Sequence variants of a minibinder against a surface-adhesin protein E-like protein

The target, a surface-adhesin protein E-like domain-containing protein from Acetobacteraceae: MGYRVVVAVLAAGIACGGMADDARAAQEQPLSPSAHPAANLQKLPPYQNKVNEYIDLASVQVHGTHATAAFIQDFDEEMIRHGLPFASVRFSVVYNCAADTYRTLSYSTWSAHMGTGHRIADGPVPRGEMAVDPSLRDGRRIACSHVAGKHEGDN

The starting minibinder, 87 residues long: MTKEKLREILRLMGIFLKREGFSPEIISLFQKIVFDAVVAYGVFNAKKSAEEKLREAHEERGDISQDDLDELLKVASDTFRALKGHV

Predicted complex (target, then binder):
């Protein structure tokens, strides 16, 4: 079971200035979405208006029949959470590829687009497993394709 | 505020509830409670009614824990702040 690796990022918010929308510098962070090689982000087909979603391909880890992956949701409009405005979300899940379920491992709100700027707040996690819904189907297909010897059905 | 904009904001706030692990049934309940309160009382006067209905749902349903209620109330507060920004 290849999960639990993102729990350690729940610590205090970091209010530091970084490059806003450009991920020009390569910086490695465990299980964080790749903050700085934007080349590891693959845009997912739009599922909801005004939300642009990406999977961090470098974040995918496999353990047995499970796969973890990190994602960015980038909002066209200003959003509010925890009483504060934010522009994007970073979140991660663990997929149970055999059962077609998932569980959210973490999420956090960010002050700038594409998961950049500073972290404003962490959301509560976890909730039990949930059936994979259409908003996570493409991410499941990508992440679960890394499970050795597995064949995923079409979408 | 139009009903279409209200639905749009509620749909977007539903994304966070989903990532926090709330079931589609509870998300729909939350969205209906807020929608109905805003339609009945307007954005500036609906928060108390929405909060009361969320507490009633917690008391009546076995699938909403106290921790779930506390989070739904926080999301409602955020939702009303966002709604006021679009009026």
């Amino acid at each position: 079971m290849g999960y639990r690796v993102v729990v350690a990022v729940l610590a205090a918010g970091i209010a530091c200035g970084g490059m806003a929308d450009d991920a020009r510098a390569a910086q490695e962070q465990p299980l964080s979405p790749s903050a700085h090689p934007a080349a590891n982000l693959q845009k997912l087909p739009p599922y909801q208006n005004k939300v642009n979603e990406y999977i961090d391909l470098a974040s995918v880890q496999v353990h047995g029949t499970h796969a973890t992956a990190a994602f960015i949701q980038d909002f066209d409009e200003e959003m509010i959470r925890h009483g504060l405005p934010f522009a994007s979300v970073r979140f991660s899940v663990v997929y149970n590829c055999a059962a077609d379920t998932y569980r959210t491992l973490s999420y956090s709100t960010w002050s700038a687009h594409m998961g950049t700027g500073h972290r404003i707040a962490d959301g509560p996690v976890p909730r039990g497993e949930m059936a994979v819904d259409p908003s996570l189907r493409d991410g499941r297909r990508i992440a679960c394709s890394h499970v050795a010897g597995k064949h995923e059905g079409d979408n | 505020m139009t009903k279409e904009k209200l639905r749009e904001i509620l749909r977007l706030m539903g994304i966070f509830l989903k990532r926090e692990g709330f079931s589609p049934e509870i998300i729909s309940l939350f969205q209906k409670i807020v929608f109905d309160a805003v339609v009945a009382y307007g954005v500036f006067n609906a928060k108390k009614s929405a909060e009361e209905k969320l507490r009633e749902a917690h008391e009546e349903r076995g699938d909403i824990s106290q921790d779930d209620l506390d989070e739904l109330l926080k999301v409602a507060s955020d939702t009303f702040r966002a709604l006021k920004g679009h009026v």

The target site combines hydrophobic strand residues, including F75, M79, I80, F86, V89, F91 and Y107, with charged ones such as K50, E77, R81, R127 and D133. The binder meets it with helices 1 and 4. All structures and outcomes here come from computation, and none has been checked by experiment. Each trial mutates the parent sequence, meaning the best design so far, and is compared with it.

1. Binder F16 rests against target F75, F86 and V89, while binder R19 touches target F91 and L136 and makes a backbone hydrogen bond to T104. What happens with F16D and R19I together in helix 1? Prediction: The variant scores far below the parent sequence and has no reliable pose. Burying a carboxylate among hydrophobic residues is a likely cost, although the effects of the two mutations cannot be separated.

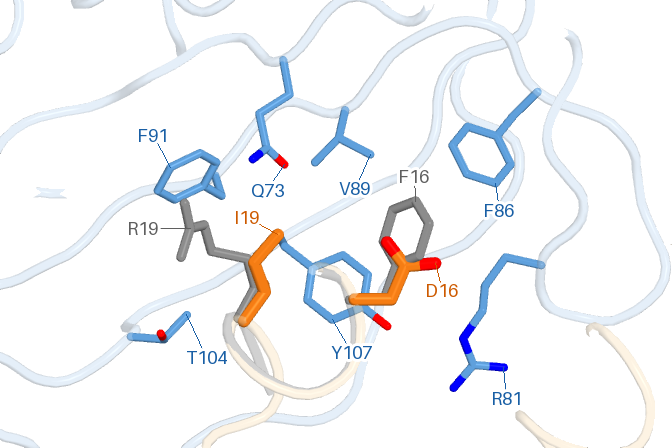
F16D and R19I are laid onto the parent's pose near target F86, V89 and F91, with old side chains gray, new ones orange and target residues blue. In every panel, a dashed line is a polar contact in that particular model; the text follows the consensus of the predictions, so the two can differ.

2. Binder G21, in a loop, grazes target R127 and M130. How does G21D fare? Prediction: The calculation strongly disfavors it and cannot place the binder with confidence. Despite the nearby arginine, the loop may need glycine's small size or backbone freedom more than a negative charge.

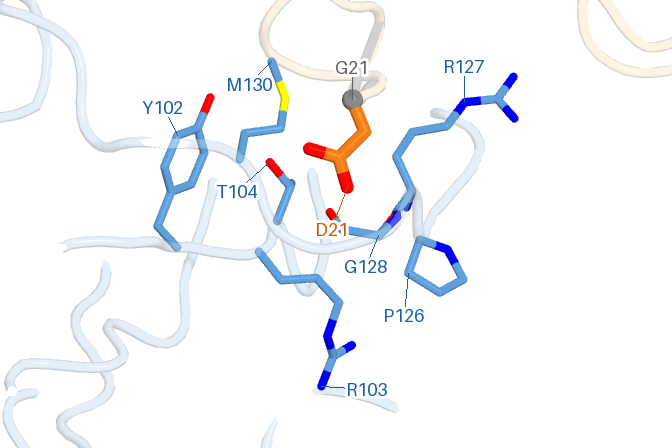
G21D is superimposed on the parent's pose near target R127 and M130.

3. In helix 4, binder V75 brushes target R81. Binder D78 lies against target I80, R81 and H82, forms a salt bridge with that arginine, and hydrogen-bonds to the H82 and G83 backbone. What do V75M and D78R do together? Prediction: Predicted affinity decreases sharply, leaving no dependable pose. Reversing the charge beside target R81 plausibly causes repulsion, though the larger methionine may contribute.

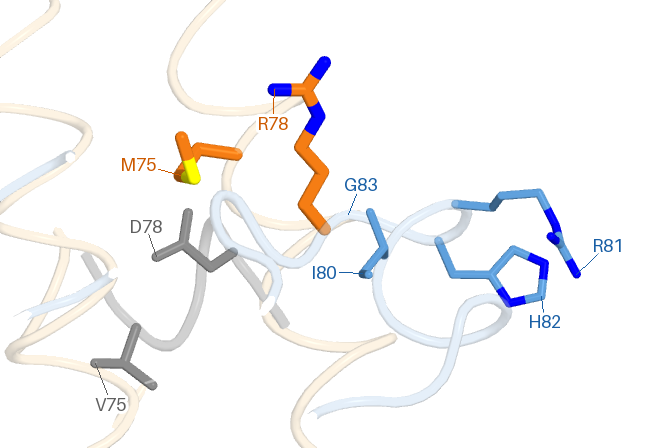
V75M and D78R appear with target I80, R81, H82 and G83.

4. In helix 1, binder K5 forms a salt bridge with target E77 but sits near the positive K50, and binder L12 leans on target M79. What follows from K5Y with L12Y? Prediction: This variant is expected to be a much weaker binder. Its placement is uncertain, but a lost charge pair, crowding at position 12, or both could be responsible.

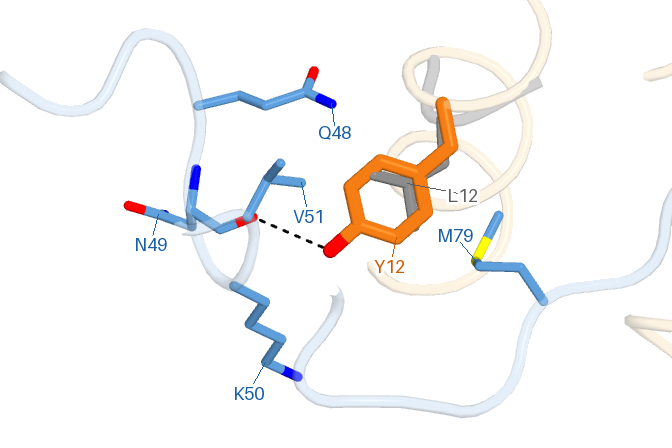
L12Y is shown near target K50, V51 and M79.

5. What if K5H alone replaces the binder lysine near target E77 and K50? Prediction: The mutation is predicted to impair binding, and no clear pose emerges. Histidine is shorter and mostly neutral, so it probably cannot maintain the salt bridge to E77.

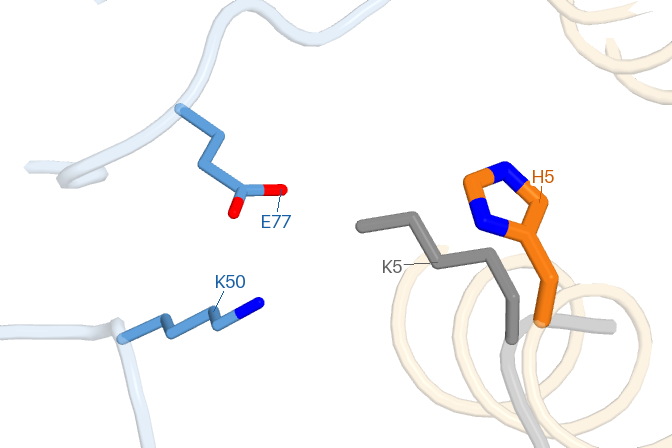
K5H is drawn with target K50 and E77.

6. Binder M13, in helix 1, makes only glancing contact with target M79 and I80. How does M13I compare? Prediction: It scores far below the parent sequence. There is no trustworthy pose to inspect, but shorter, β-branched isoleucine may reach the target less easily and suit the helix less well.

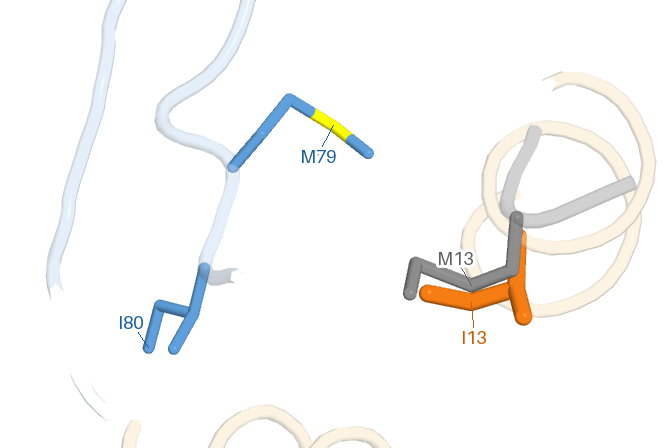
M13I appears beside target M79 and I80.

7. K5N puts a neutral amide where the binder's lysine pairs with target E77 and approaches K50. Which way does the balance move? Prediction: Predicted affinity decreases greatly, and the binder's position is unresolved. As with histidine, losing the attraction to E77 seems to outweigh any relief from repulsion by K50.

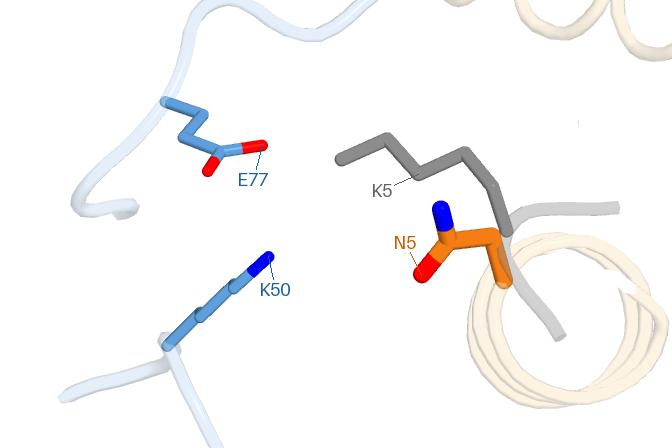
K5N is shown alongside target K50 and E77.

8. Binder E20, at the end of helix 1, forms a salt bridge with target R81, hydrogen-bonds to Y107, and touches both Y107 and P124. What is the effect of E20Y? Prediction: The calculation heavily disfavors it. Without a credible pose the cause is uncertain, though a long, rigid ring may fit this space poorly.

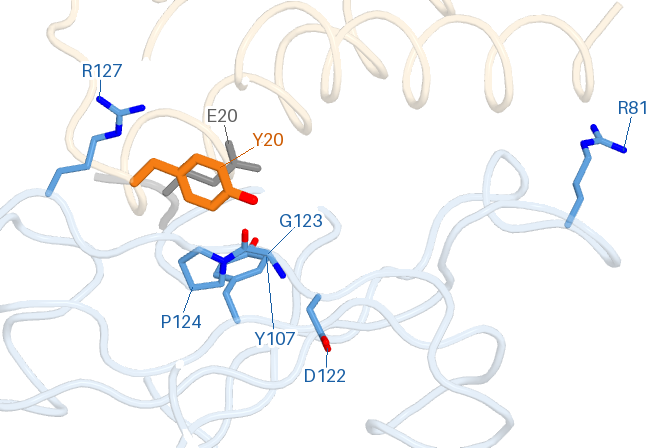
E20Y is drawn among target R81, Y107, P124 and R127.

9. Binder K18, in helix 1, lies against target D133 in a salt bridge and hydrogen-bonds to S135. How does K18Y fare? Prediction: A much weaker binder is expected, with no settled pose. Tyrosine lacks the positive charge that presumably suits D133.

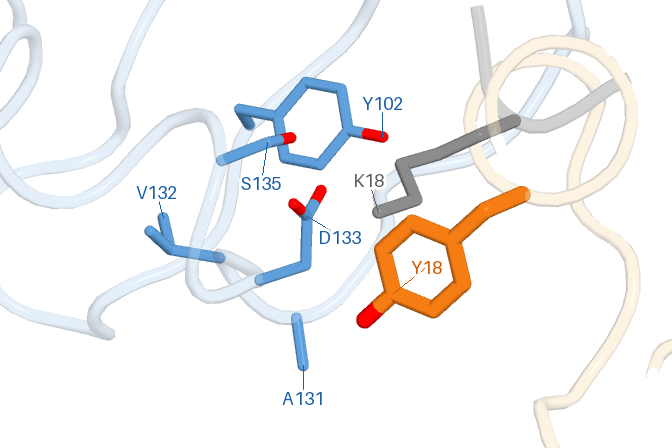
K18Y appears near target Y102, D133 and S135.

10. What happens when M13Y replaces the binder methionine that skims target M79 and I80? Prediction: Predicted affinity increases greatly, and this variant replaces the starting design as the parent sequence. Y13 presses against target M79 and hydrogen-bonds to the I80 backbone, while binder L12 gains contact with target E77. Tyrosine seems to have the reach for both jobs, with its ring covering a nonpolar side chain and its hydroxyl meeting the backbone.

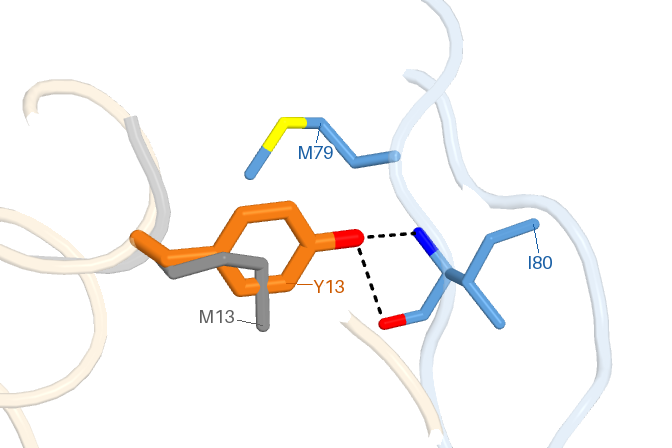
M13Y is shown with target M79 and I80.

11. Binder D78 now touches target I80 and R81, keeping its salt bridge to the arginine and its hydrogen bonds to the H82 and G83 backbone. What does D78F do? Prediction: It is predicted to impair binding severely, and the complex is not reliably modelled. Phenylalanine can supply none of those polar interactions, which suggests that the carboxylate matters here.

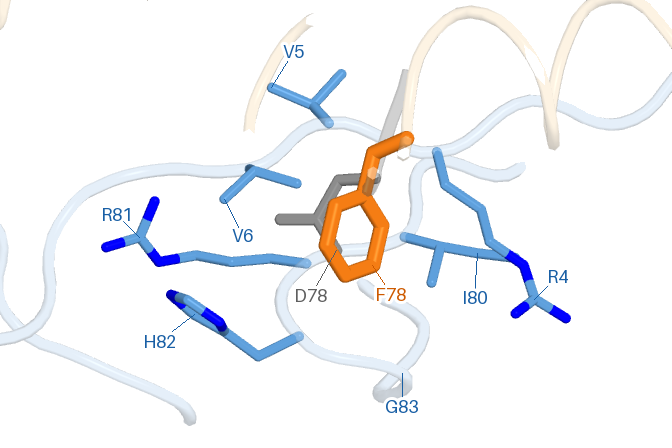
D78F is drawn near target I80, R81, H82 and G83.

12. Binder D67, in helix 4, has no consistent contact with the target. How does D67M compare? Prediction: It scores about level with the parent sequence and is not carried forward. M67 likewise finds no lasting partner, which may explain the tolerance. Elsewhere, binder F22 gains contact with target R127, and binder H86 loses a hydrogen bond to target E77.

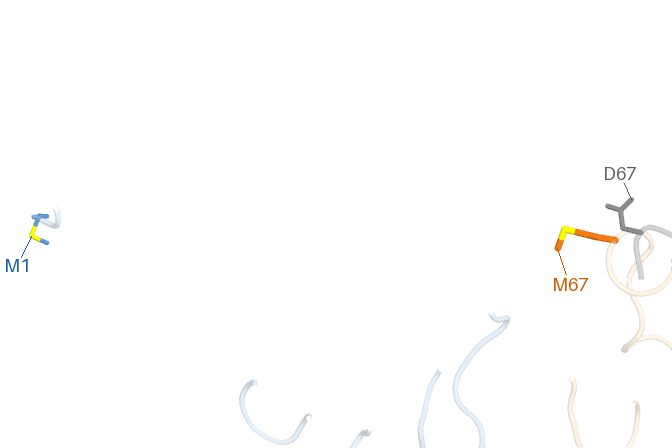
D67M appears with target M1.

13. Binder Y13 contacts target M79 and hydrogen-bonds to the I80 backbone. What follows from Y13L? Prediction: The variant scores far below the parent sequence and lacks a convincing pose. Leucine, like isoleucine, has neither tyrosine's length nor its hydroxyl, so hydrophobicity alone appears insufficient here.

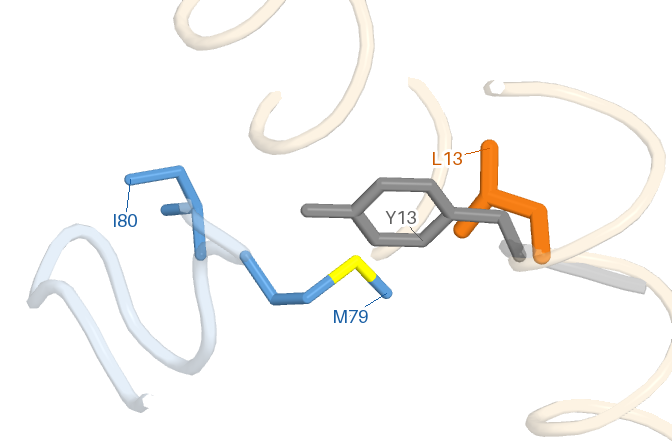
Y13L is overlaid on the parent's pose beside target M79 and I80.

14. Binder E20 pairs with target R81 and both touches and hydrogen-bonds to Y107. What is the effect of E20L? Prediction: The calculation strongly favors it, making this variant the parent sequence. L20 sits against target Y107 and makes a backbone hydrogen bond to R127. Binder R11 gains a hydrogen bond to the target N49 backbone, binder R19 a salt bridge with target D133, and binder F22 contact with target R127. Binder F16 and K18 lose their packing against target Y107 and D133, respectively. Since tyrosine also removes the charge yet scores poorly, leucine's compact nonpolar shape probably makes the difference.

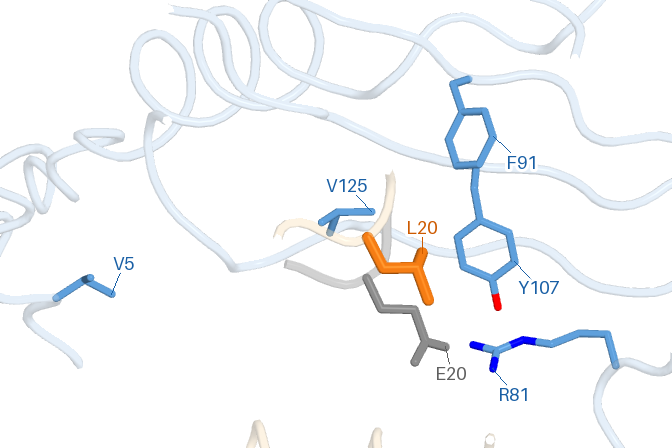
E20L is shown among target R81, F91, Y107 and V125.

15. Binder R19 now has salt bridges with target E53 and D133, contacts with F91 and L136, a hydrogen bond to S135 and a backbone hydrogen bond to T104. Binder G85, in helix 4, has no regular target partner. What do R19V and G85K do together? Prediction: The pair is predicted to improve binding and is carried forward. V19 retains only the contact with target F91, and K85 forms a salt bridge with target E78. Binder I15 and F16 gain packing against target F75 and Y107, respectively, and binder K18 gains a hydrogen bond to target S135, while binder L12 loses contact with target K50. Valine may let helix 1 settle more snugly and lysine may anchor helix 4, but neither mutation can be credited alone.

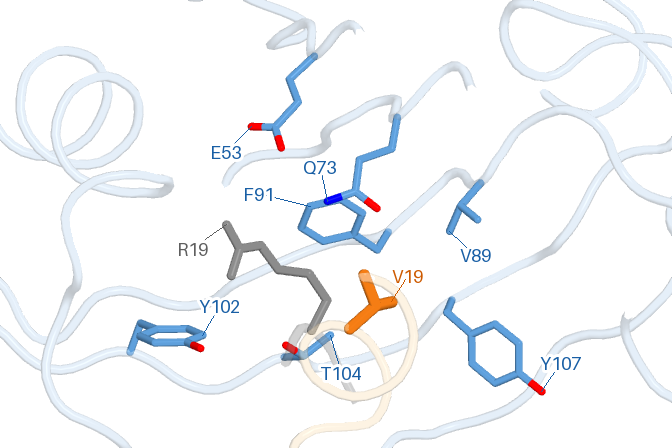
R19V is drawn near target E53, F91 and T104.

The best design overall carries M13Y, R19V, E20L and G85K, and is expected to be a much stronger binder than the start. Its interface is modelled with confidence, and its sequence is: MTKEKLREILRLYGIFLKVLGFSPEIISLFQKIVFDAVVAYGVFNAKKSAEEKLREAHEERGDISQDDLDELLKVASDTFRALKKHV

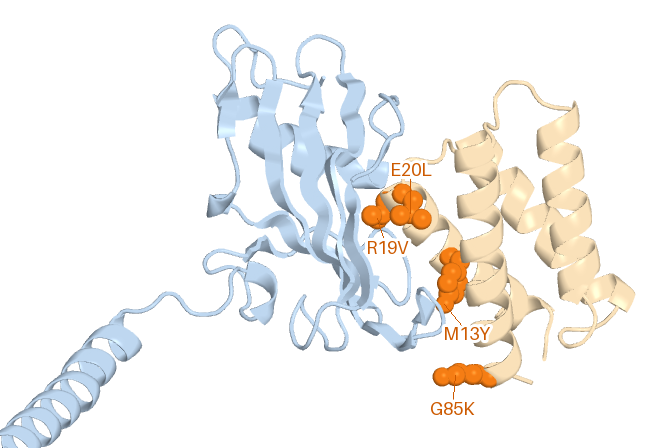
The whole final complex shows the target in pale blue and the binder in pale orange, with side chains that differ from the start as orange spheres.

Against this target, the predictions favor a hydrophobic face on binder helix 1. L12, I15 and F16 cover the target patch around F75, M79, F86 and V89. Binder position 13 prefers tyrosine, which reaches target M79 and the I80 backbone, and position 20 prefers leucine against target Y107. Valine at binder position 19 and lysine at 85 are favored as a pair.

Around that face, the favored design matches charges: binder K5, E8, K18 and K85 meet target E77, K50, D133 and E78, respectively, while binder D68 and E71 meet target R127 and R81. Aspartate at binder position 78 suits the target backbone at H82 and G83. On the binder, the calculations argue against removing the charge at 5, 18 or 78, and against leucine or isoleucine at 13, tyrosine at 20, aspartate in place of G21, and probably a charge at 16.